Student: What surface does this 72-residue minibinder cover on the retrotransposon gag domain-containing protein from Austropuccinia psidii MF-1?

Target: MKVLEFFDGTQPFKVRSFIQSCQLIFHNDPENFSQDGKKVLYATSFLIGRAAKWIEPYLPNLTNQDPNYLLNSWKLFESQLLTLFGDPSEVRKAESELDSLRMKEGGNVLLYIA

Starting binder: STPEVVAKIEALLAKSAKKIRKLVKEGDMKGAIKVYRQFLKELRKLGQMKNTAETAKAHPKAFMEILDALGL

The two are predicted to dock like this:
């Protein structure tokens, strides 16, 4: 059984694995997780420390039905987790991999510019 | 131990769901949200114990009872 750890927001390298574990749980139980609001609220129950402090101001309005409200959008929740607690080097890694692909595909052009 | 913490979490879920259902039935949605927030605070106290992160993962069904009680 896939195990979801509590997430405190102090270990950036754990952000993606927390999200992936949530997504596996959602995919394995689609009857309970058909709506984003249930996905987000379930995930918030595993937030502690700094991560819990971030989400607490939203909880008084958990019945808010605005699709752009944080608790109603898994995509927004995931994006903010990555932005607030994620590893900045993952953005640089993606940029470096893109640059490497450009060098490999168009390397003759770049090398011959001199 | 891990089985004892799991039992505590399950008891907390069941107690919280019962309180929430009562408050929603009485039309007191603000009170129900307050109980839900208190439930999360208690769950987080349990989760800060190193063993509880592994055991709190076990029961989406019981958590869904709390969301059902809120009408979600």
């Amino acid at each position: 059984m896939k195990v979801l750890e509590f997430f405190d927001g102090t270990q950036p390298f754990k952000v993606r694995s927390f999200i992936q574990s949530c997504q596996l749980i959602f995919h394995n139980d689609p009857e309970n997780f058909s709506q984003d609001g249930k996905k987000v609220l379930y995930a918030t129950s595993f937030l502690i420390g700094r991560a819990a402090k971030w989400i607490e101001p939203y909880l008084p309005n958990l019945t808010n039905q605005d699709p752009n409200y944080l608790l109603n959008s898994w995509k927004l929740f995931e994006s903010q987790l990555l932005t607030l607690f994620g590893d900045p080097s993952e953005v640089r890694k993606a940029e470096s991999e893109l640059d490497s692909l450009r060098m490999k595909e168009g390397g003759n052009v770049l090398l011959y510019i001199a | 131990s891990t089985p004892e913490v799991v039992a505590k979490i399950e008891a907390l879920l069941a107690k919280s769901a019962k309180k929430i259902r009562k408050l929603v039935k009485e039309g007191d949605m603000k009170g129900a949200i307050k109980v839900y927030r208190q439930f999360l605070k208690e769950l987080r106290k349990l989760g800060q114990m190193k063993n509880t992160a592994e055991t709190a993962k076990a029961h989406p069904k019981a958590f869904m009872e709390i969301l059902d009680a809120l009408g979600l």

Tutor: Its second and third helices cover a largely hydrophobic patch including target Leu41, Tyr42, Leu59 and Leu62, with target Lys38 and Glu56 adding charge. All structures and outcomes here are computed, not measured.

Student: What does the first round, I33M with M64F in the binder, do to binding?

Tutor: It is predicted to impair binding. In helix 2, Met33 keeps target Leu62 but loses Pro60. In helix 3, Phe64 adds target Tyr42 to Asn32 and Phe33. Neither substitution can be blamed alone.

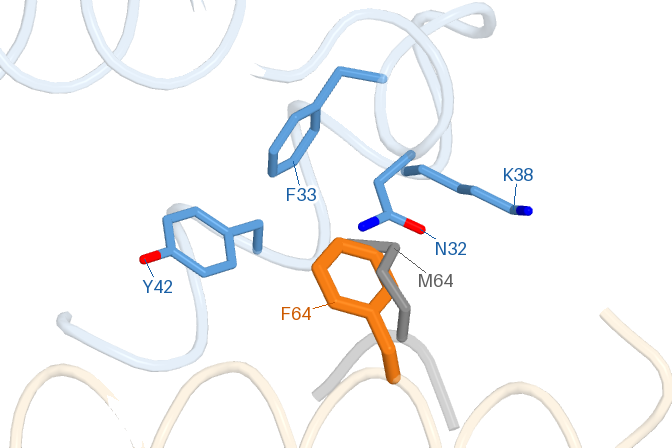
M64F beside target Asn32, Phe33 and Tyr42, with the old side chain gray, the new orange and target residues blue. Each close-up shows one of several predicted models, with close polar atoms joined by dashes; some don't hold up in repeat predictions, and the text doesn't count them.

Student: What do R37M and L70V do?

Tutor: They weaken predicted binding greatly. Met37 still rests on target Leu59 and Pro60 but cannot form arginine's salt bridge to Glu56. That loss plausibly matters, though Val70, newly touching target Leu62, changes too.

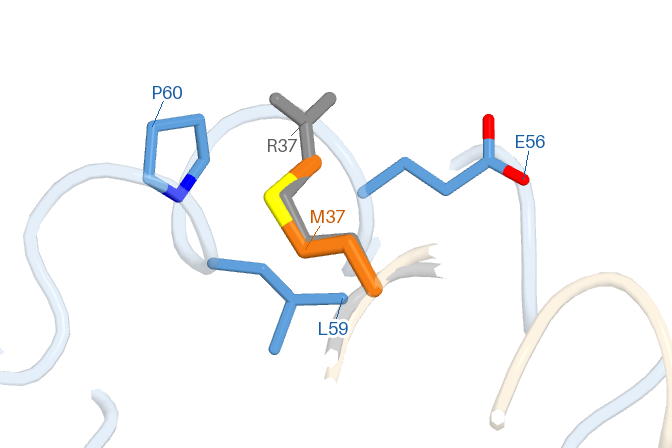
R37M near target Glu56, Leu59 and Pro60.

Student: Does F63L with L70Q improve on the running best?

Tutor: No, predicted binding declines steeply, and no reliable complex emerges. Binder Phe63 lies against target Leu41, Tyr42 and Ser45, while binder Leu70 has no consistent contact. Losing the ring is the likelier cause, but the pair leaves that open.

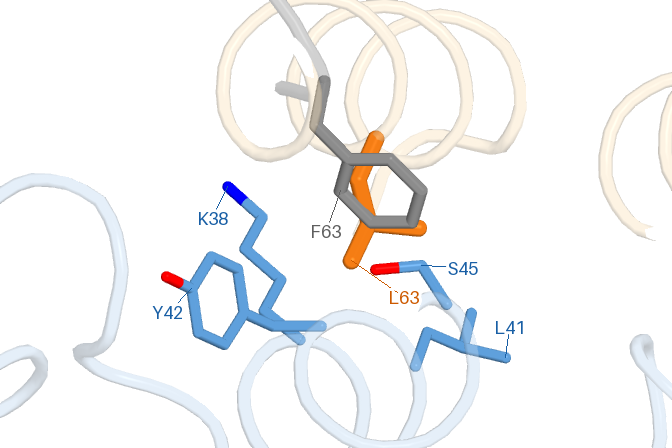
F63L near target Leu41, Tyr42 and Ser45.

Student: Y36F: gain, loss or wash?

Tutor: A predicted wash. Without its hydroxyl, this helix 2 ring keeps target Leu62 and adds Leu41, to no clear benefit. The starting design remains the running best.

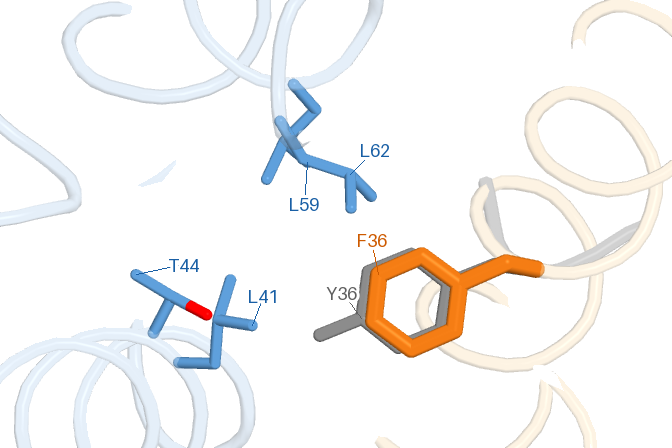
Y36F near target Leu41 and Leu62.

Student: Does R44E outperform the running best?

Tutor: No, it is predicted to underperform badly, with no dependable placement on the target. From helix 2, Arg44 forms a salt bridge with target Glu56, hydrogen-bonds to the Leu47 backbone and contacts Ile48 and Ala52. Glutamate cannot donate that hydrogen bond and probably repels Glu56.

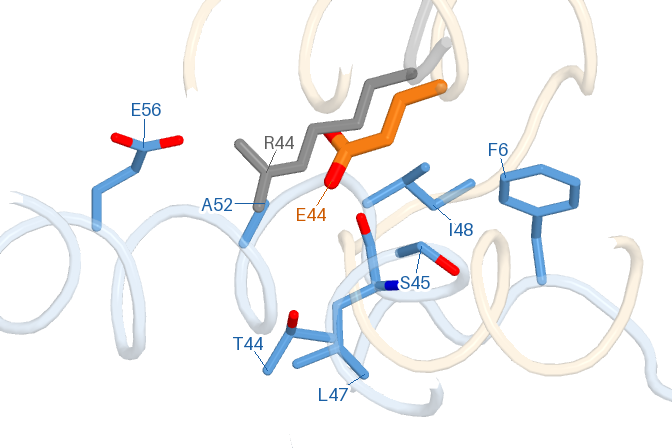
R44E laid onto the earlier design's pose, near target Leu47, Ile48 and Glu56.

Student: Explain what L67R does.

Tutor: It severely impairs predicted binding, leaving the binder's position uncertain. Leu67, in helix 3, nestles against target Lys38 and Leu41. Arginine presumably suits neither the lysine's positive charge nor the leucine's hydrophobic surface.

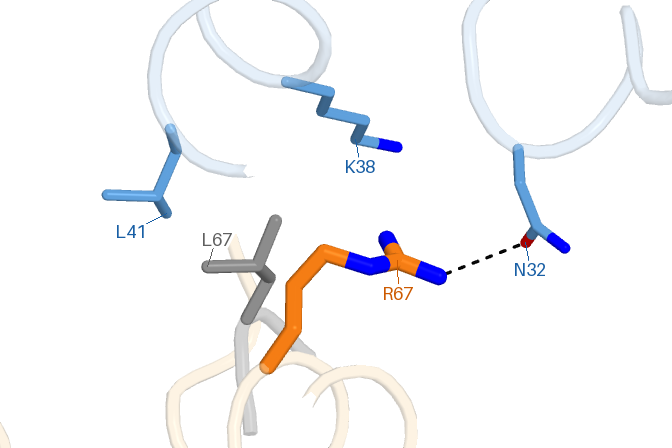
L67R near target Lys38 and Leu41.

Student: What do A53P and M64F do together?

Tutor: They strengthen predicted binding, and both enter the running best. Phe64 again adds target Tyr42, and binder His59 reaches target Ser45. Like the alanine before it, Pro53 makes no lasting contact. Proline can suit the start of a helix, as here, but this round cannot divide the credit.

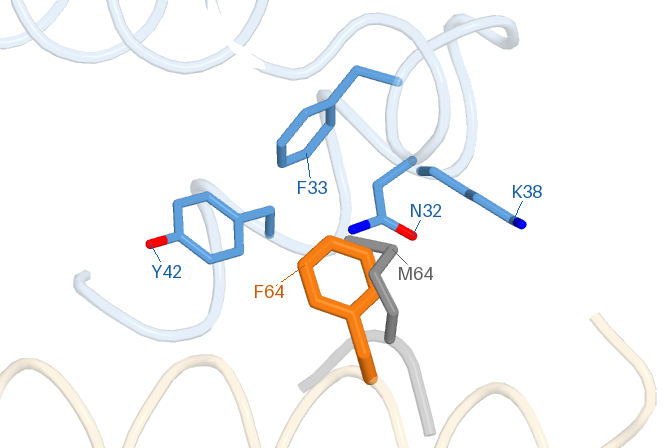
M64F beside target Asn32, Phe33 and Tyr42.

Student: Does Y36F improve binding on this background?

Tutor: Yes, predicted binding improves, and Phe36 is kept. It again adds target Leu41 to Leu62, hydrophobic neighbours that suit a plain ring. The contacts do not explain why it helps only now.

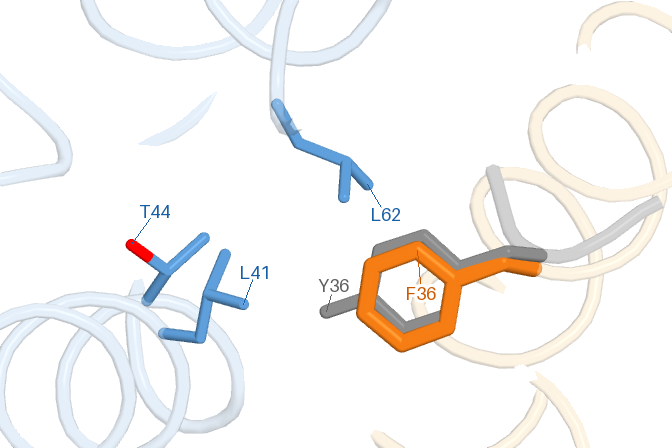
Y36F near target Leu41 and Leu62.

Student: Is P3E a gain, loss or wash?

Tutor: A wash in the prediction, so Pro3 stays. Neither side chain reaches the target from this spot in helix 1.

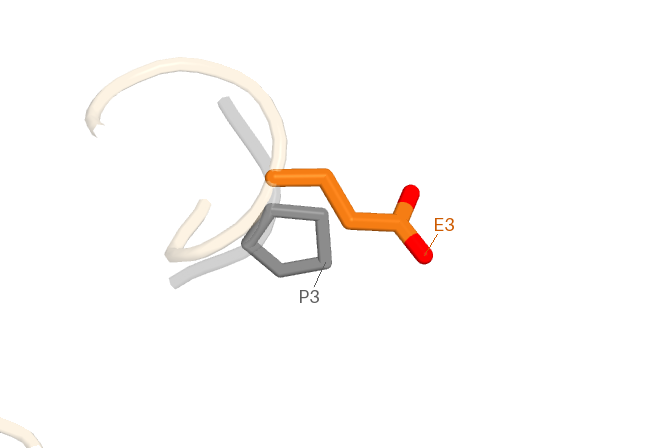
P3E, with no target residue close enough to draw.

Student: Is it correct that T52S with F63Y beats the running best?

Tutor: No, it is predicted to fall far behind. Binder loop position 52 stays off the target. Tyr63 retains phenylalanine's contacts and adds hydrogen bonds to the backbone of target Leu41 and Tyr42. Burying a hydroxyl may cost more than those bonds repay, though T52S could contribute.

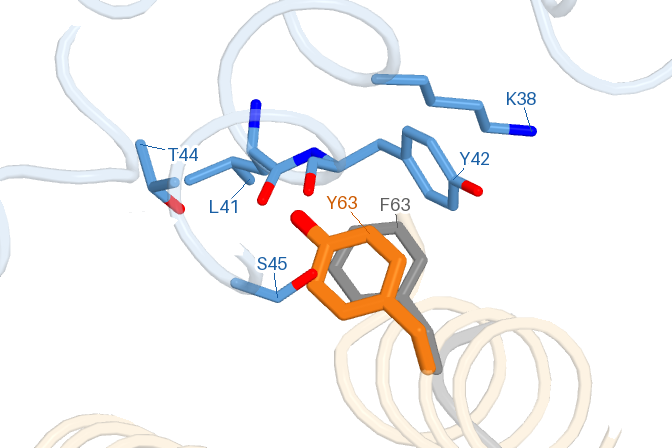
F63Y near target Leu41, Tyr42 and Ser45.

Student: What is the effect of reverting with F64M?

Tutor: It impairs predicted binding. Both side chains touch target Asn32, Phe33 and Tyr42, so the contacts offer no explanation. Still, this single substitution shows Phe64 helping on this background.

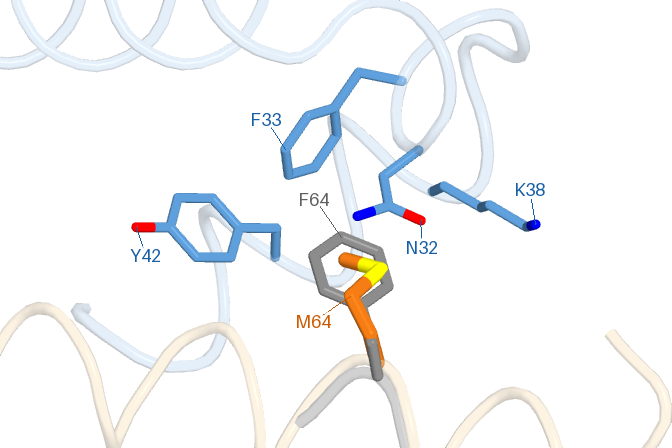
F64M beside target Asn32, Phe33 and Tyr42.

Student: What does G47A do?

Tutor: It weakens modelled binding. Gly47, in helix 2, only grazes target Phe6, whereas alanine presses against it. The added methyl may crowd a spot with little room.

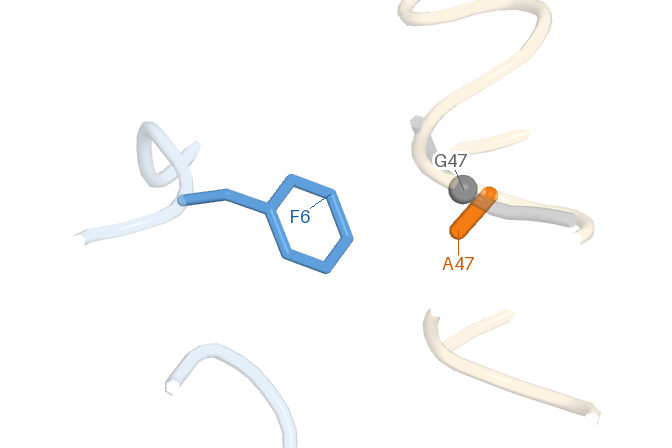
G47A beside target Phe6.

Student: Does F63I improve binding?

Tutor: No, predicted binding declines sharply. Ile63 keeps target Ser45 but loses Leu41 and Tyr42, and binder Phe64 also loses Tyr42. A shorter, branched side chain apparently cannot fill the ring's place.

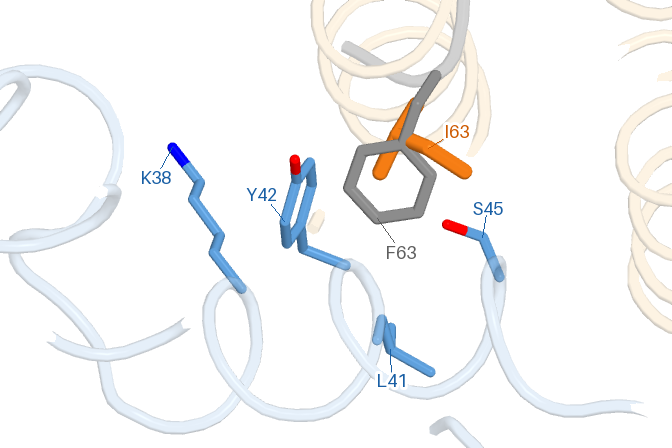
F63I near target Leu41, Tyr42 and Ser45.

Student: Gain, loss or wash for L40A?

Tutor: A large predicted loss. Leu40 reaches from helix 2 to target Ser45, but alanine falls short, and binder Phe36 loses target Leu41. Leucine's bulk probably supports the surrounding packing.

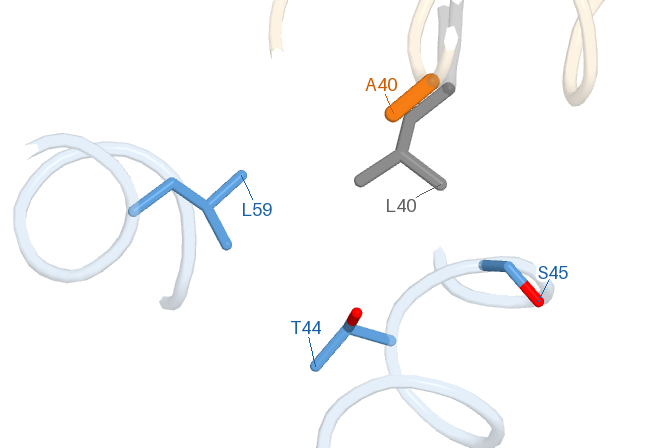
L40A near target Ser45 and Leu59.

Student: Does P60K outperform the running best?

Tutor: Yes, by a wide predicted margin, and Lys60 is carried forward. It keeps proline's contact with target Tyr42 and adds a salt bridge to Asp29. Binder Asn51 gains target Phe6, while binder Phe64 trades target Tyr42 for Lys38. Removing a proline from within helix 3 may also ease strain.

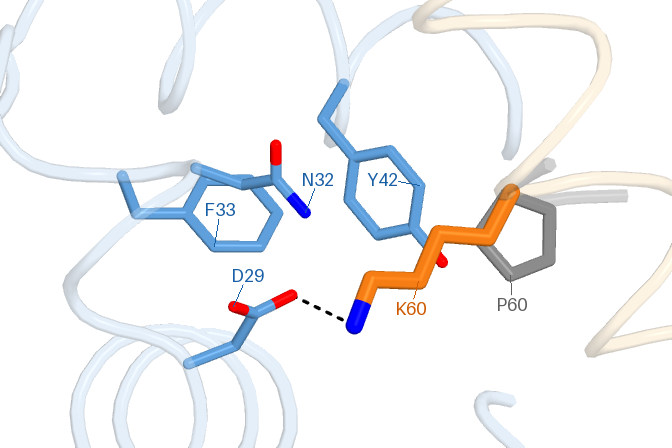
P60K near target Asp29 and Tyr42.

Student: Explain what Q38E does.

Tutor: It leaves predicted binding essentially unchanged, so Gln38 stays. Although in helix 2, neither side chain engages the target.

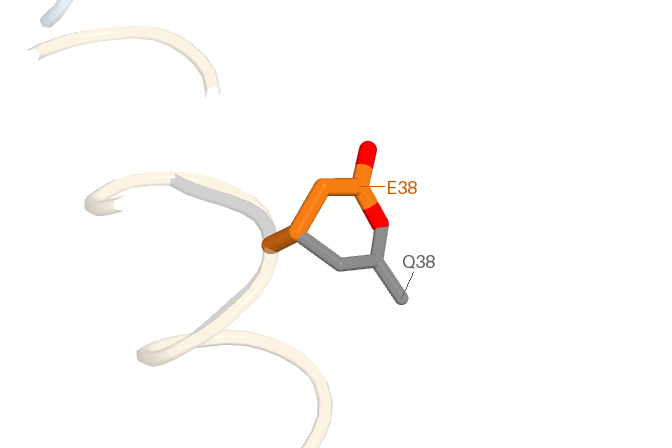
Q38E, with no target residue within drawing range.

Student: What does K60E do?

Tutor: Nothing notable; predicted binding holds steady, and Lys60 stays. Glu60 still touches target Tyr42 but puts a negative charge near Asp29. So the salt bridge seems dispensable, and the earlier gain more likely comes from replacing proline with a long, helix-friendly residue.

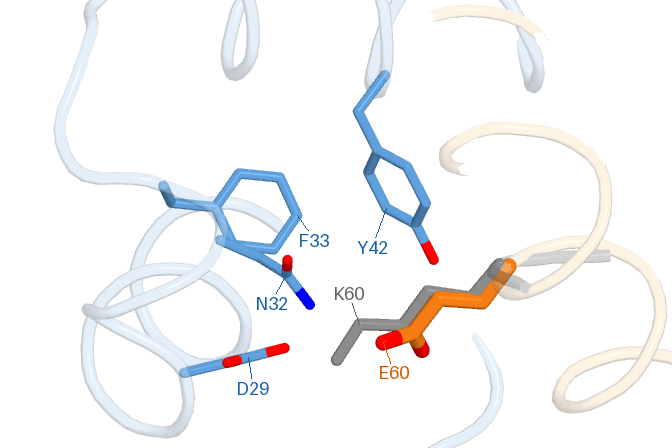
K60E near target Asp29 and Tyr42.

Student: Does F64M improve binding with Lys60 present?

Tutor: No, predicted binding is on a par, and Phe64 stays. Methionine keeps target Asn32 and Phe33, exchanging Lys38 for Tyr42. The ring's advantage appears to depend on its surroundings.

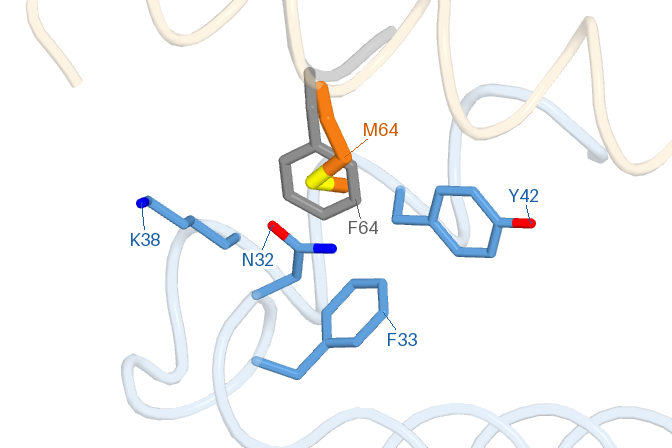
F64M beside target Asn32, Phe33, Lys38 and Tyr42.

Student: Which design is best overall?

Tutor: The one carrying Y36F, A53P, P60K and M64F. It is predicted to bind far better than the start, with a confidently modelled interface.

Its sequence: STPEVVAKIEALLAKSAKKIRKLVKEGDMKGAIKVFRQFLKELRKLGQMKNTPETAKAHKKAFFEILDALGL

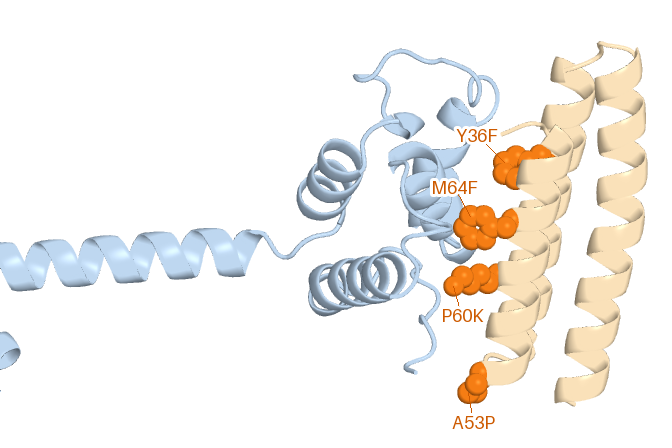
The final complex, with the target pale blue, the binder pale orange and side chains that differ from the start as orange spheres.

Student: What does this target want from a binder?

Tutor: The predictions favor a hydrophobic core: binder Phe63 against target Leu41 and Tyr42, binder Leu40 against target Ser45, and binder Leu67 beside target Lys38. Phenylalanine at binder positions 36 and 64 helps on some backgrounds and is neutral on others. Target Glu56 pairs with binder Arg44 and Arg37, though the evidence for Arg37 comes only from a double substitution. Binder position 60 does well with lysine or glutamate in place of proline.

On the binder, the predictions disfavor negative charge at 44, arginine at 67, shrinking 40 and enlarging Gly47. Every variant replacing Phe63 fares far worse, although only isoleucine is tested alone.